# Reshaping a minibinder against bacterial thioredoxin

The target is bacterial thioredoxin.

Target sequence: MAAMTITKKNIHKVLNSGKPVLIDFWAPWCGPCRMAAPIVDEVAKETAKKVRVGKVDIDSEPELAEQFGIMSIPTLVLLKDKKVAARSVGLRSKKAILEMIGT

Starting minibinder: VLNIDLDKVLDNEEILKDEDKLVEVSNQIMEYVQEYFEKKKGKKSKEIRQFKRLKRFLKRIRKRAKSKSFRKSIKNRLRLILLLIRKLKQ

Predicted complex (target, then binder):
């Protein structure tokens, strides 16, 4: 399963799922974000039992970008118990993302 | 570096009538803003002045935007740039 799309309408459900949540903040005009997307999808498939993986298009969701303090993209945010547990700015390898998650 | 001369865009009615070209210009502006912010090189006051200039340009493009989706994207992009300006002022 690829990363799910997160919007202001569904983020409350996603955060209340009981699993850690990894969010990929991106935008269509961001070159490095397009390179990160397949890597994030691979992570989503490999970690589906342990982590909910989603993505937020900040071009469509500026309020979510503001809420999470997103100033640079791509940025990965890991949430545990609805709190930010880790943040990674920039394009990252699959291995680095898996390490961030703790798998 | 922004590869587009914004004054030439504003002086060229053929470009201003072509919404696909205006979308491309606005995309390039957002890439430039992202890169400029990430480099963390210049003085914050220069960065803020540049971002304010780019916001004014996007507002002028918005007046020419015909589609609701393009107008909405410009509104959202103006908000994203404003967030960066606020961060730089902290």
């Amino acid at each position: 399963m690829a990363a799910m799309t997160i919007t202001k309408k569904n983020i409350h459900k996603v955060l209340n799922s009981g699993k850690p949540v990894l969010i990929d903040f991106w935008a269509p005009w961001c070159g490095p974000c397009r390179m990160a997307a397949p890597i994030v999808d691979e992570v989503a498939k490999e970690t589906a039992k342990k982590v909910r993986v989603g993505k937020v298009d900040i071009d469509s969701e500026p309020e979510l970008a503001e809420q999470f303090g997103i100033m640079s993209i791509p940025t990965l945010v890991l949430l545990k118990d609805k709190k930010v547990a880790a943040r990674s700015v920039g394009l990252r390898s699959k291995k680095a993302i898996l390490e961030m998650i703790g798998t | 570096v922004l590869n587009i001369d914004l004054d030439k865009v504003l002086d060229n009615e053929e470009i201003l009538k072509d919404e696909d070209k205006l979308v491309e210009v606005s995309n390039q502006i957002m890439e430039y803003v992202q890169e400029y912010f990430e480099k963390k090189k210049g003085k914050k006051s220069k960065e803020i002045r540049q971002f304010k200039r780019l916001k004014r340009f996007l507002k002028r493009i918005r007046k020419r935007a015909k589609s609701k989706s393009f107008r909405k994207s410009i509104k959202n992009r103006l908000r994203l740039i404003l967030l960066l300006i606020r961060k730089l002022k902290q």

Every structure and binding effect described here is a computer prediction, not a measurement.

## The target's Glu63, Glu66 and Met71

What happens if E31R and R79E swap charges on the binder? Glu31, in its third helix, rests on target Trp29. Arg79, in its fifth, lies against target Pro62 and Glu63 and forms salt bridges with Glu63 and Glu66.

Result: The modelled interaction gets much weaker. Arg31 still meets Trp29, but Glu79 keeps only Pro62. Replacing salt bridges with like charges is the probable cause, though the edits are not tested separately.

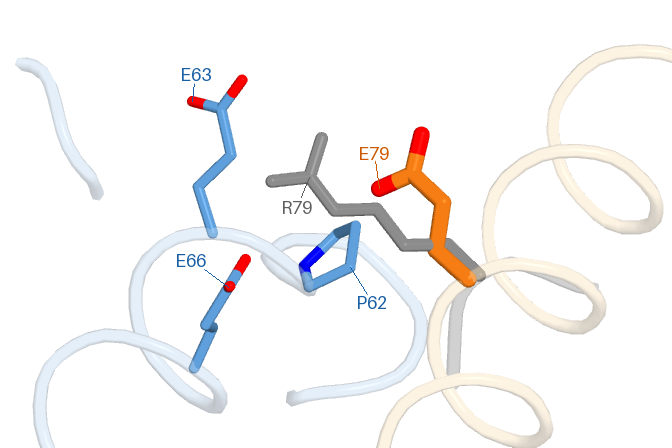
R79E beside target Pro62, Glu63 and Glu66, with the old side chain gray, the new one orange and the target's residues blue. Only one of the repeated predictions is pictured each time, with dashes for its possible hydrogen bonds; some don't hold up in repeat predictions, and the text doesn't count them.

Binder Phe37, in the third helix, packs against target Met71. How does the starting design respond to F37Y, which adds a hydroxyl to the ring?

Result: The edit is predicted to be helpful, and this mutant becomes the current lead. Tyr37 meets the same methionine and gains no hydrogen bond to the target, so the contacts leave the improvement unexplained.

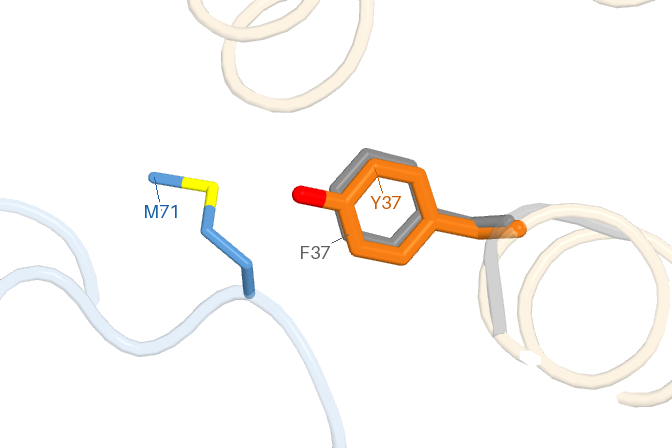
F37Y next to target Met71.

## The helix facing target Trp29

Binder Met30 lies against target Trp29, and Tyr37 against Met71. What follows from pairing M30L with Y37W?

Result: The pair is predicted to be very harmful, and no reliable bound arrangement emerges. Branched leucine may fit Trp29 poorly, or tryptophan may be too bulky beside Met71.

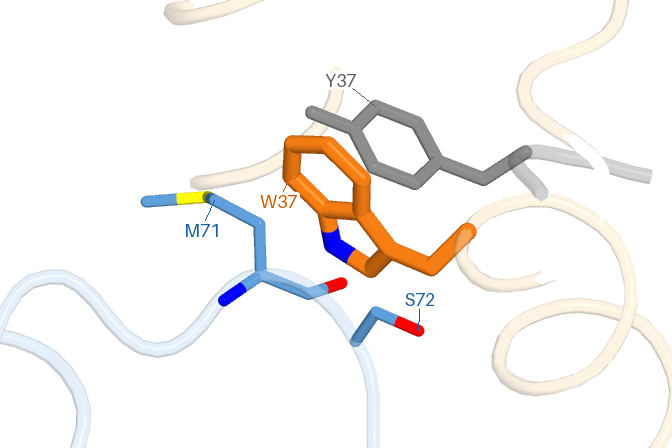
Y37W with target Met71 and Ser72, the mutant overlaid on the earlier design's pose.

What about S26V with Q34E, both in the third helix? Binder Ser26 has no stable contact with the target. Gln34, in the current lead, touches target Trp29 and Ile73 and hydrogen-bonds to the Ile73 backbone.

Result: The modelled interaction weakens sharply, leaving the binder's placement uncertain. Glutamate cannot donate a hydrogen bond as glutamine can, and its charge would be costly to bury here, but Val26 may share the blame.

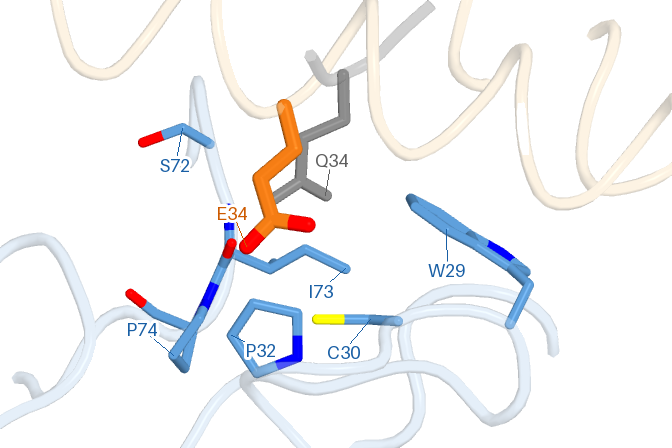
Q34E among target Trp29, Cys30, Pro32, Ser72, Ile73 and Pro74.

Suppose E31Y and Q34M make this face greasier. Binder Glu31 now only grazes target Trp29 and Gly31, while Gln34 has its contacts with Trp29 and Ile73. Which way does the prediction move?

Result: The modelled interaction gets weaker. Tyr31 reaches target Cys30, and Met34 packs against Trp29, Ser72 and Ile73, but the backbone hydrogen bond is gone. The added packing may not repay that loss.

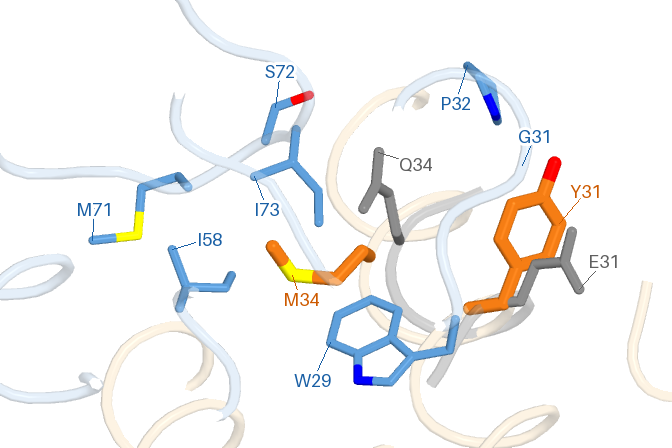
Q34M and E31Y near target Trp29, Gly31, Pro32, Ile58, Met71, Ser72 and Ile73.

## The target's loops and their surroundings

Binder Glu38, in the third helix, touches and hydrogen-bonds to target Ser72. Leu83, in the fifth, leans on target Glu66. What do E38Q and L83R do together?

Result: The modelled interaction gets stronger, and both edits join F37Y in the current lead. Gln38 stays against Ser72 and bonds to the Ile73 backbone. Arg83 bonds to the backbone of target Ala65 and Ile70 while packing on Glu66 and Met71.

Elsewhere, binder Glu31 gains a bond to the target Gly31 backbone, Leu80 shifts from Ile58 and Pro62 to Trp29, and Arg79 stops packing against Glu63. The new backbone bonds plausibly drive the gain, but neither edit can claim it alone.

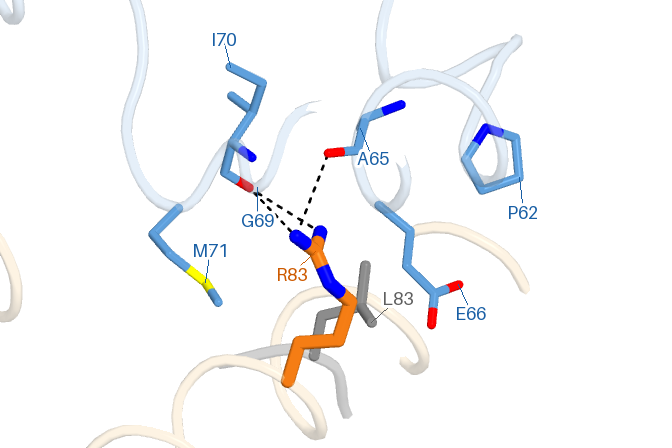
L83R with target Pro62, Ala65, Glu66, Gly69, Ile70 and Met71.

How does M30V fare alongside I48F? Binder Met30 sits on target Trp29, whereas Ile48, in the fourth helix, makes no lasting target contact.

Result: This mutant is predicted to be much worse, with no dependable docking position. Valine is shorter than methionine and less suited to a helix, and Phe48 could disturb the binder's own fold. Either might be responsible.

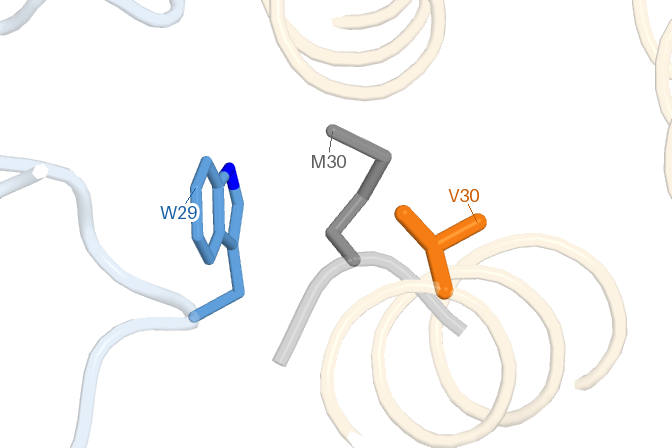
M30V beside target Trp29, the mutant overlaid on the earlier design's pose.

Binder Gln34 now packs against target Trp29 and Ser72 and bonds to the backbone of Met71 and Ile73. Binder Ser73 just brushes target Asp59. What comes of introducing rings with Q34Y and S73H?

Result: The pair is predicted to be harmless but no real help, so the current lead stays. Tyr34 gives up the backbone bonds and packs against target Trp29, Ile58 and Ile73, while His73 hardly meets Asp59.

Binder Leu80 returns from Trp29 to Ile58 and Pro62, and Arg79 packs on Glu63 again. The bonds from binder Glu31 to Gly31 and from Arg83 to Ala65 disappear. Extra packing may roughly offset the lost hydrogen bonds.

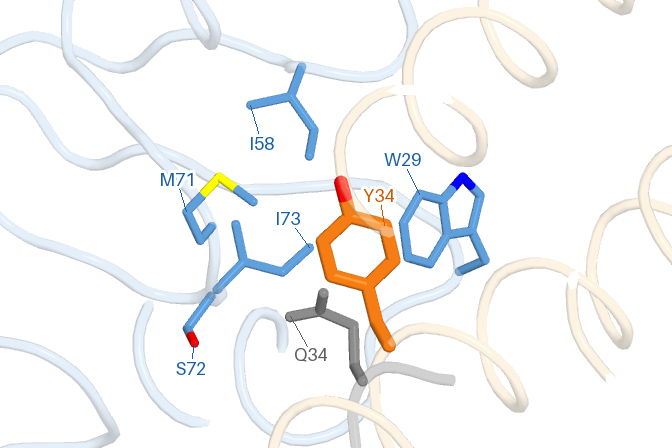
Q34Y among target Trp29, Ile58, Met71, Ser72 and Ile73.

What if polar and nonpolar trade places, with Q38I and L84K? Binder Gln38 touches target Ser72 and bonds to the Ile73 backbone, and Leu84 rests against Met71.

Result: The exchange is predicted to be harmful. Ile38 keeps Ser72 but loses the hydrogen bond, while Lys84 packs on Met71 and bonds to its backbone. Binder Gln34 loses its own bond to Met71, and Arg83 its bond to Ala65. The lysine's new bond seems too little compensation.

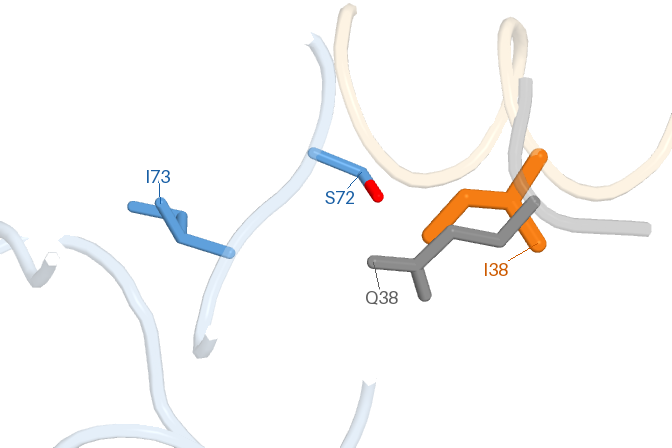
Q38I next to target Ser72 and Ile73.

In the binder's fifth helix, Asn76 bonds to the backbone of target Asp59 and touches Pro62, and Lys87 lies along Met71. Where do N76L and K87R take the design?

Result: The modelled interaction becomes far weaker, and the complex cannot be placed with confidence. Leucine cannot make asparagine's hydrogen bond, which makes it the likelier culprit, although the bulkier tip of Arg87 is not ruled out.

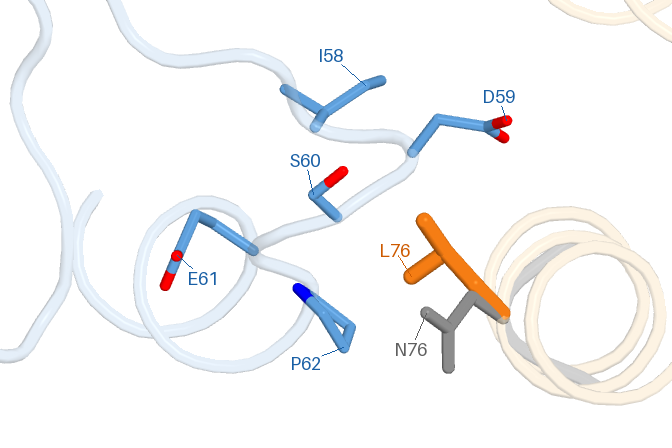
N76L with target Ile58, Asp59, Ser60, Glu61 and Pro62, the mutant overlaid on the earlier design's pose.

Binder Arg77 packs against target Trp29 and Asp59 and forms a salt bridge with the latter. Gln38 reaches Ser72 and the Ile73 backbone. What is the effect of Q38D with R77M?

Result: Together they are predicted to be severely harmful, and no trustworthy binding geometry remains. Methionine cannot form the salt bridge, and aspartate is shorter than glutamine and lacks its hydrogen-bond donor. Both losses could matter.

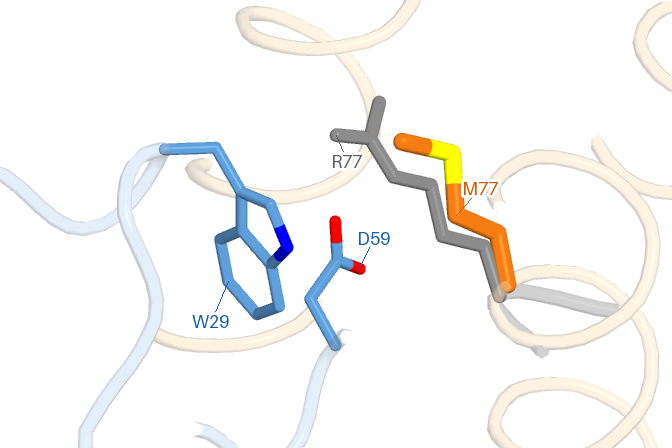
R77M beside target Trp29 and Asp59, the mutant overlaid on the earlier design's pose.

## Target Trp29 and the acidic patch

What does M30L do by itself, replacing the binder methionine that packs on target Trp29?

Result: The modelled interaction gets much weaker, again without a convincing bound position. This time the loss belongs to one edit. Leucine is similar in size and also hydrophobic, so methionine's flexible, unbranched shape probably matters, which would fit the valine mutant too.

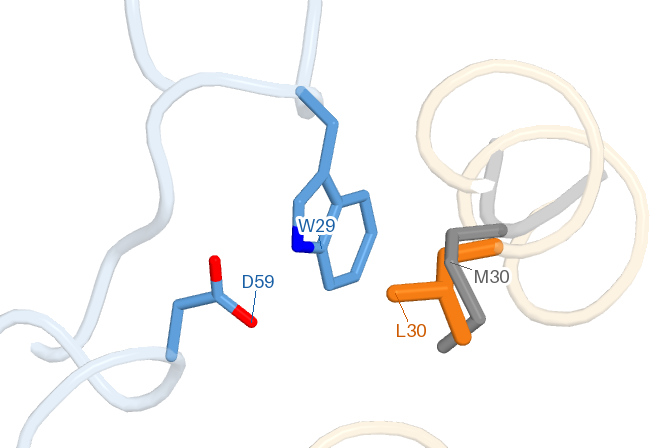
M30L near target Trp29 and Asp59.

And M30V combined with E31N? Binder Met30 contacts target Trp29, and neighbouring Glu31 bonds to the backbone of target Gly31.

Result: A large loss is predicted, although the binder still docks. Val30 and Asn31 both touch Trp29, and the Gly31 bond is lost. Binder Gln38 picks up target Val89 but drops its bond to Ile73, Gln34 loses its bond to Met71, and Arg77 no longer packs on Asp59. The shorter side chains may let the helix settle differently, so merely touching Trp29 appears insufficient.

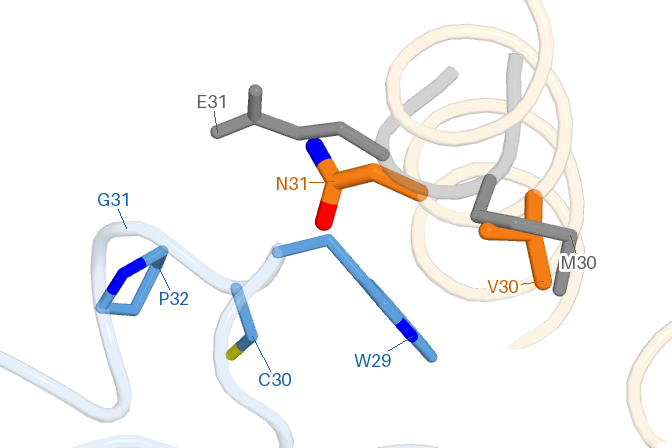
E31N and M30V with target Trp29, Cys30, Gly31 and Pro32.

Binder Arg79 rests on target Pro62 and forms salt bridges with Glu63 and Glu66. How does R79K, which keeps the positive charge, compare?

Result: Lysine is predicted to be harmful. It only skims Pro62 and Glu63, the salt bridges vanish, and binder Gln34 loses contact with Ser72. Arginine's reach and broad charged tip likely let it span the glutamates, as neither lysine nor glutamate does.

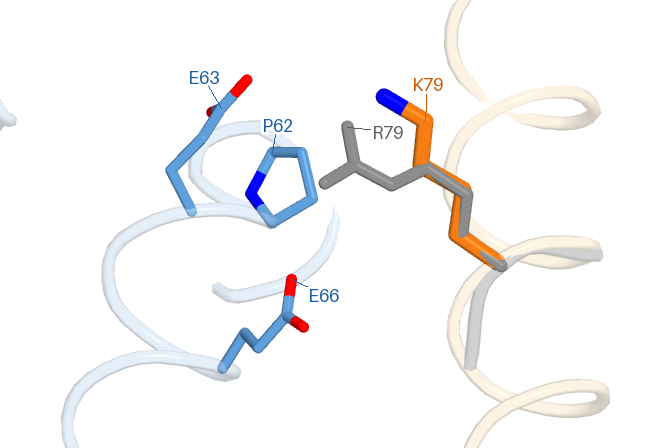
R79K facing target Pro62, Glu63 and Glu66.

What happens when E31K alone reverses the charge of binder Glu31, which bonds to the target Gly31 backbone?

Result: The modelled interaction is essentially unchanged, and the edit is not kept. Lys31 loses the bond and scarcely reaches Trp29. This position seems to contribute little, suggesting that the earlier mutants involving it suffered mainly from their other edits.

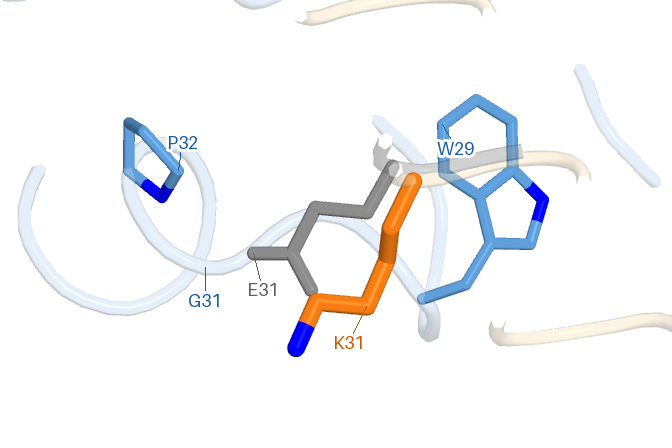
E31K near target Trp29, Gly31 and Pro32.

## Between target Ile58 and Met71

Binder Leu80 currently packs on target Trp29, while Arg64, in the fourth helix, has no regular target contact. What do R64F and L80F bring?

Result: The pair is predicted to be helpful, and both edits enter the current lead. Phe80 packs against target Ile58 and Met71, and Phe64 still makes no steady contact. A larger ring bridging these hydrophobic side chains is the natural explanation, though an indirect contribution from Phe64 remains possible.

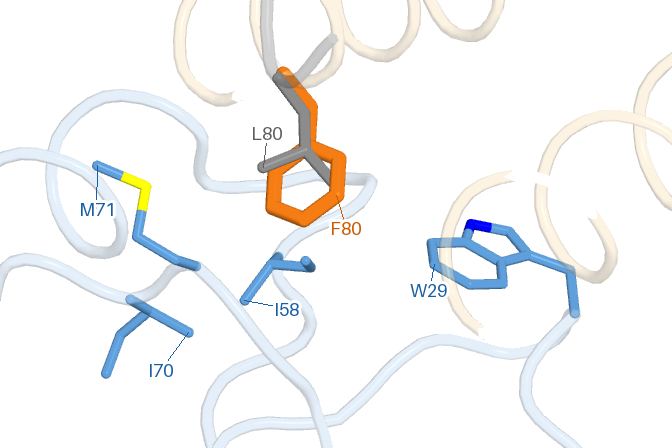
L80F among target Trp29, Ile58, Ile70 and Met71.

How does this design take Q34Y with R83K? Binder Gln34 touches target Trp29, Ser72 and Ile73 and bonds to the Met71 and Ile73 backbone. Arg83 bonds to the backbone of Ala65 and Ile70 and packs on Glu66 and Met71.

Result: The modelled interaction gets far weaker, with no credible bound arrangement. Lysine may be unable to reproduce arginine's backbone bonds. Tyr34 was tolerated earlier, but it then packed on Ile58, where it might now compete with binder Phe80.

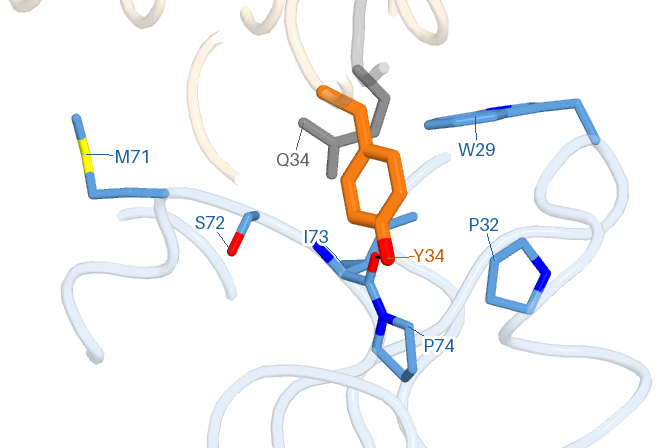
Q34Y with target Trp29, Pro32, Met71, Ser72, Ile73 and Pro74.

## What thioredoxin wants from a binder

The best design overall carries F37Y, E38Q, R64F, L80F and L83R. Its modelled interaction is much stronger than the starting design's, and its interface is predicted with confidence.

Final sequence: VLNIDLDKVLDNEEILKDEDKLVEVSNQIMEYVQEYYQKKKGKKSKEIRQFKRLKRFLKRIRKFAKSKSFRKSIKNRLRFILRLIRKLKQ

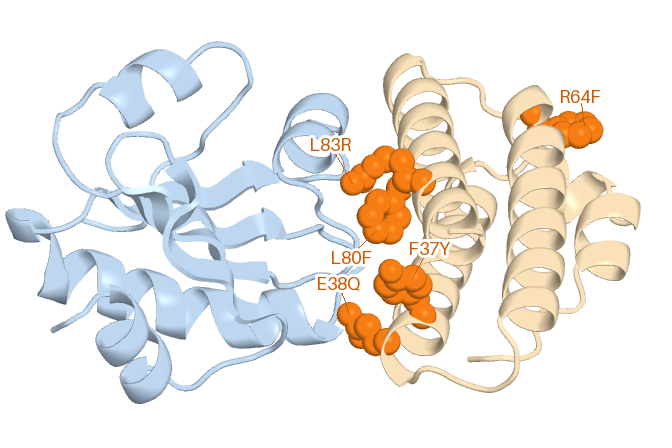
The whole final complex, with the target pale blue, the binder pale orange and the side chains that differ from the start as orange spheres.

The predictions favor close packing around target Trp29, Ile58 and Met71. Trp29 is met by binder Met30, supported by Asn27, Glu31, Gln34 and Arg77. Met71 is covered by binder Tyr37, Leu84, Lys87 and Phe80, whose ring also reaches Ile58.

They also favor polar side chains that reach the target's backbone, at binder Gln34, Gln38, Asn76 and Arg83. The acidic residues are best matched by arginines, with binder Arg77 at target Asp59 and Arg79 at Glu63 and Glu66. Single edits support Met30, Tyr37 and Arg79 directly, while the other preferences rest on paired edits or contacts.

Binder position 31 appears to have some freedom. The predictions argue against branched replacements for Met30, lysine or glutamate at position 79, acidic residues at 34 and 38, and trading backbone hydrogen bonds for nonpolar side chains that add little packing.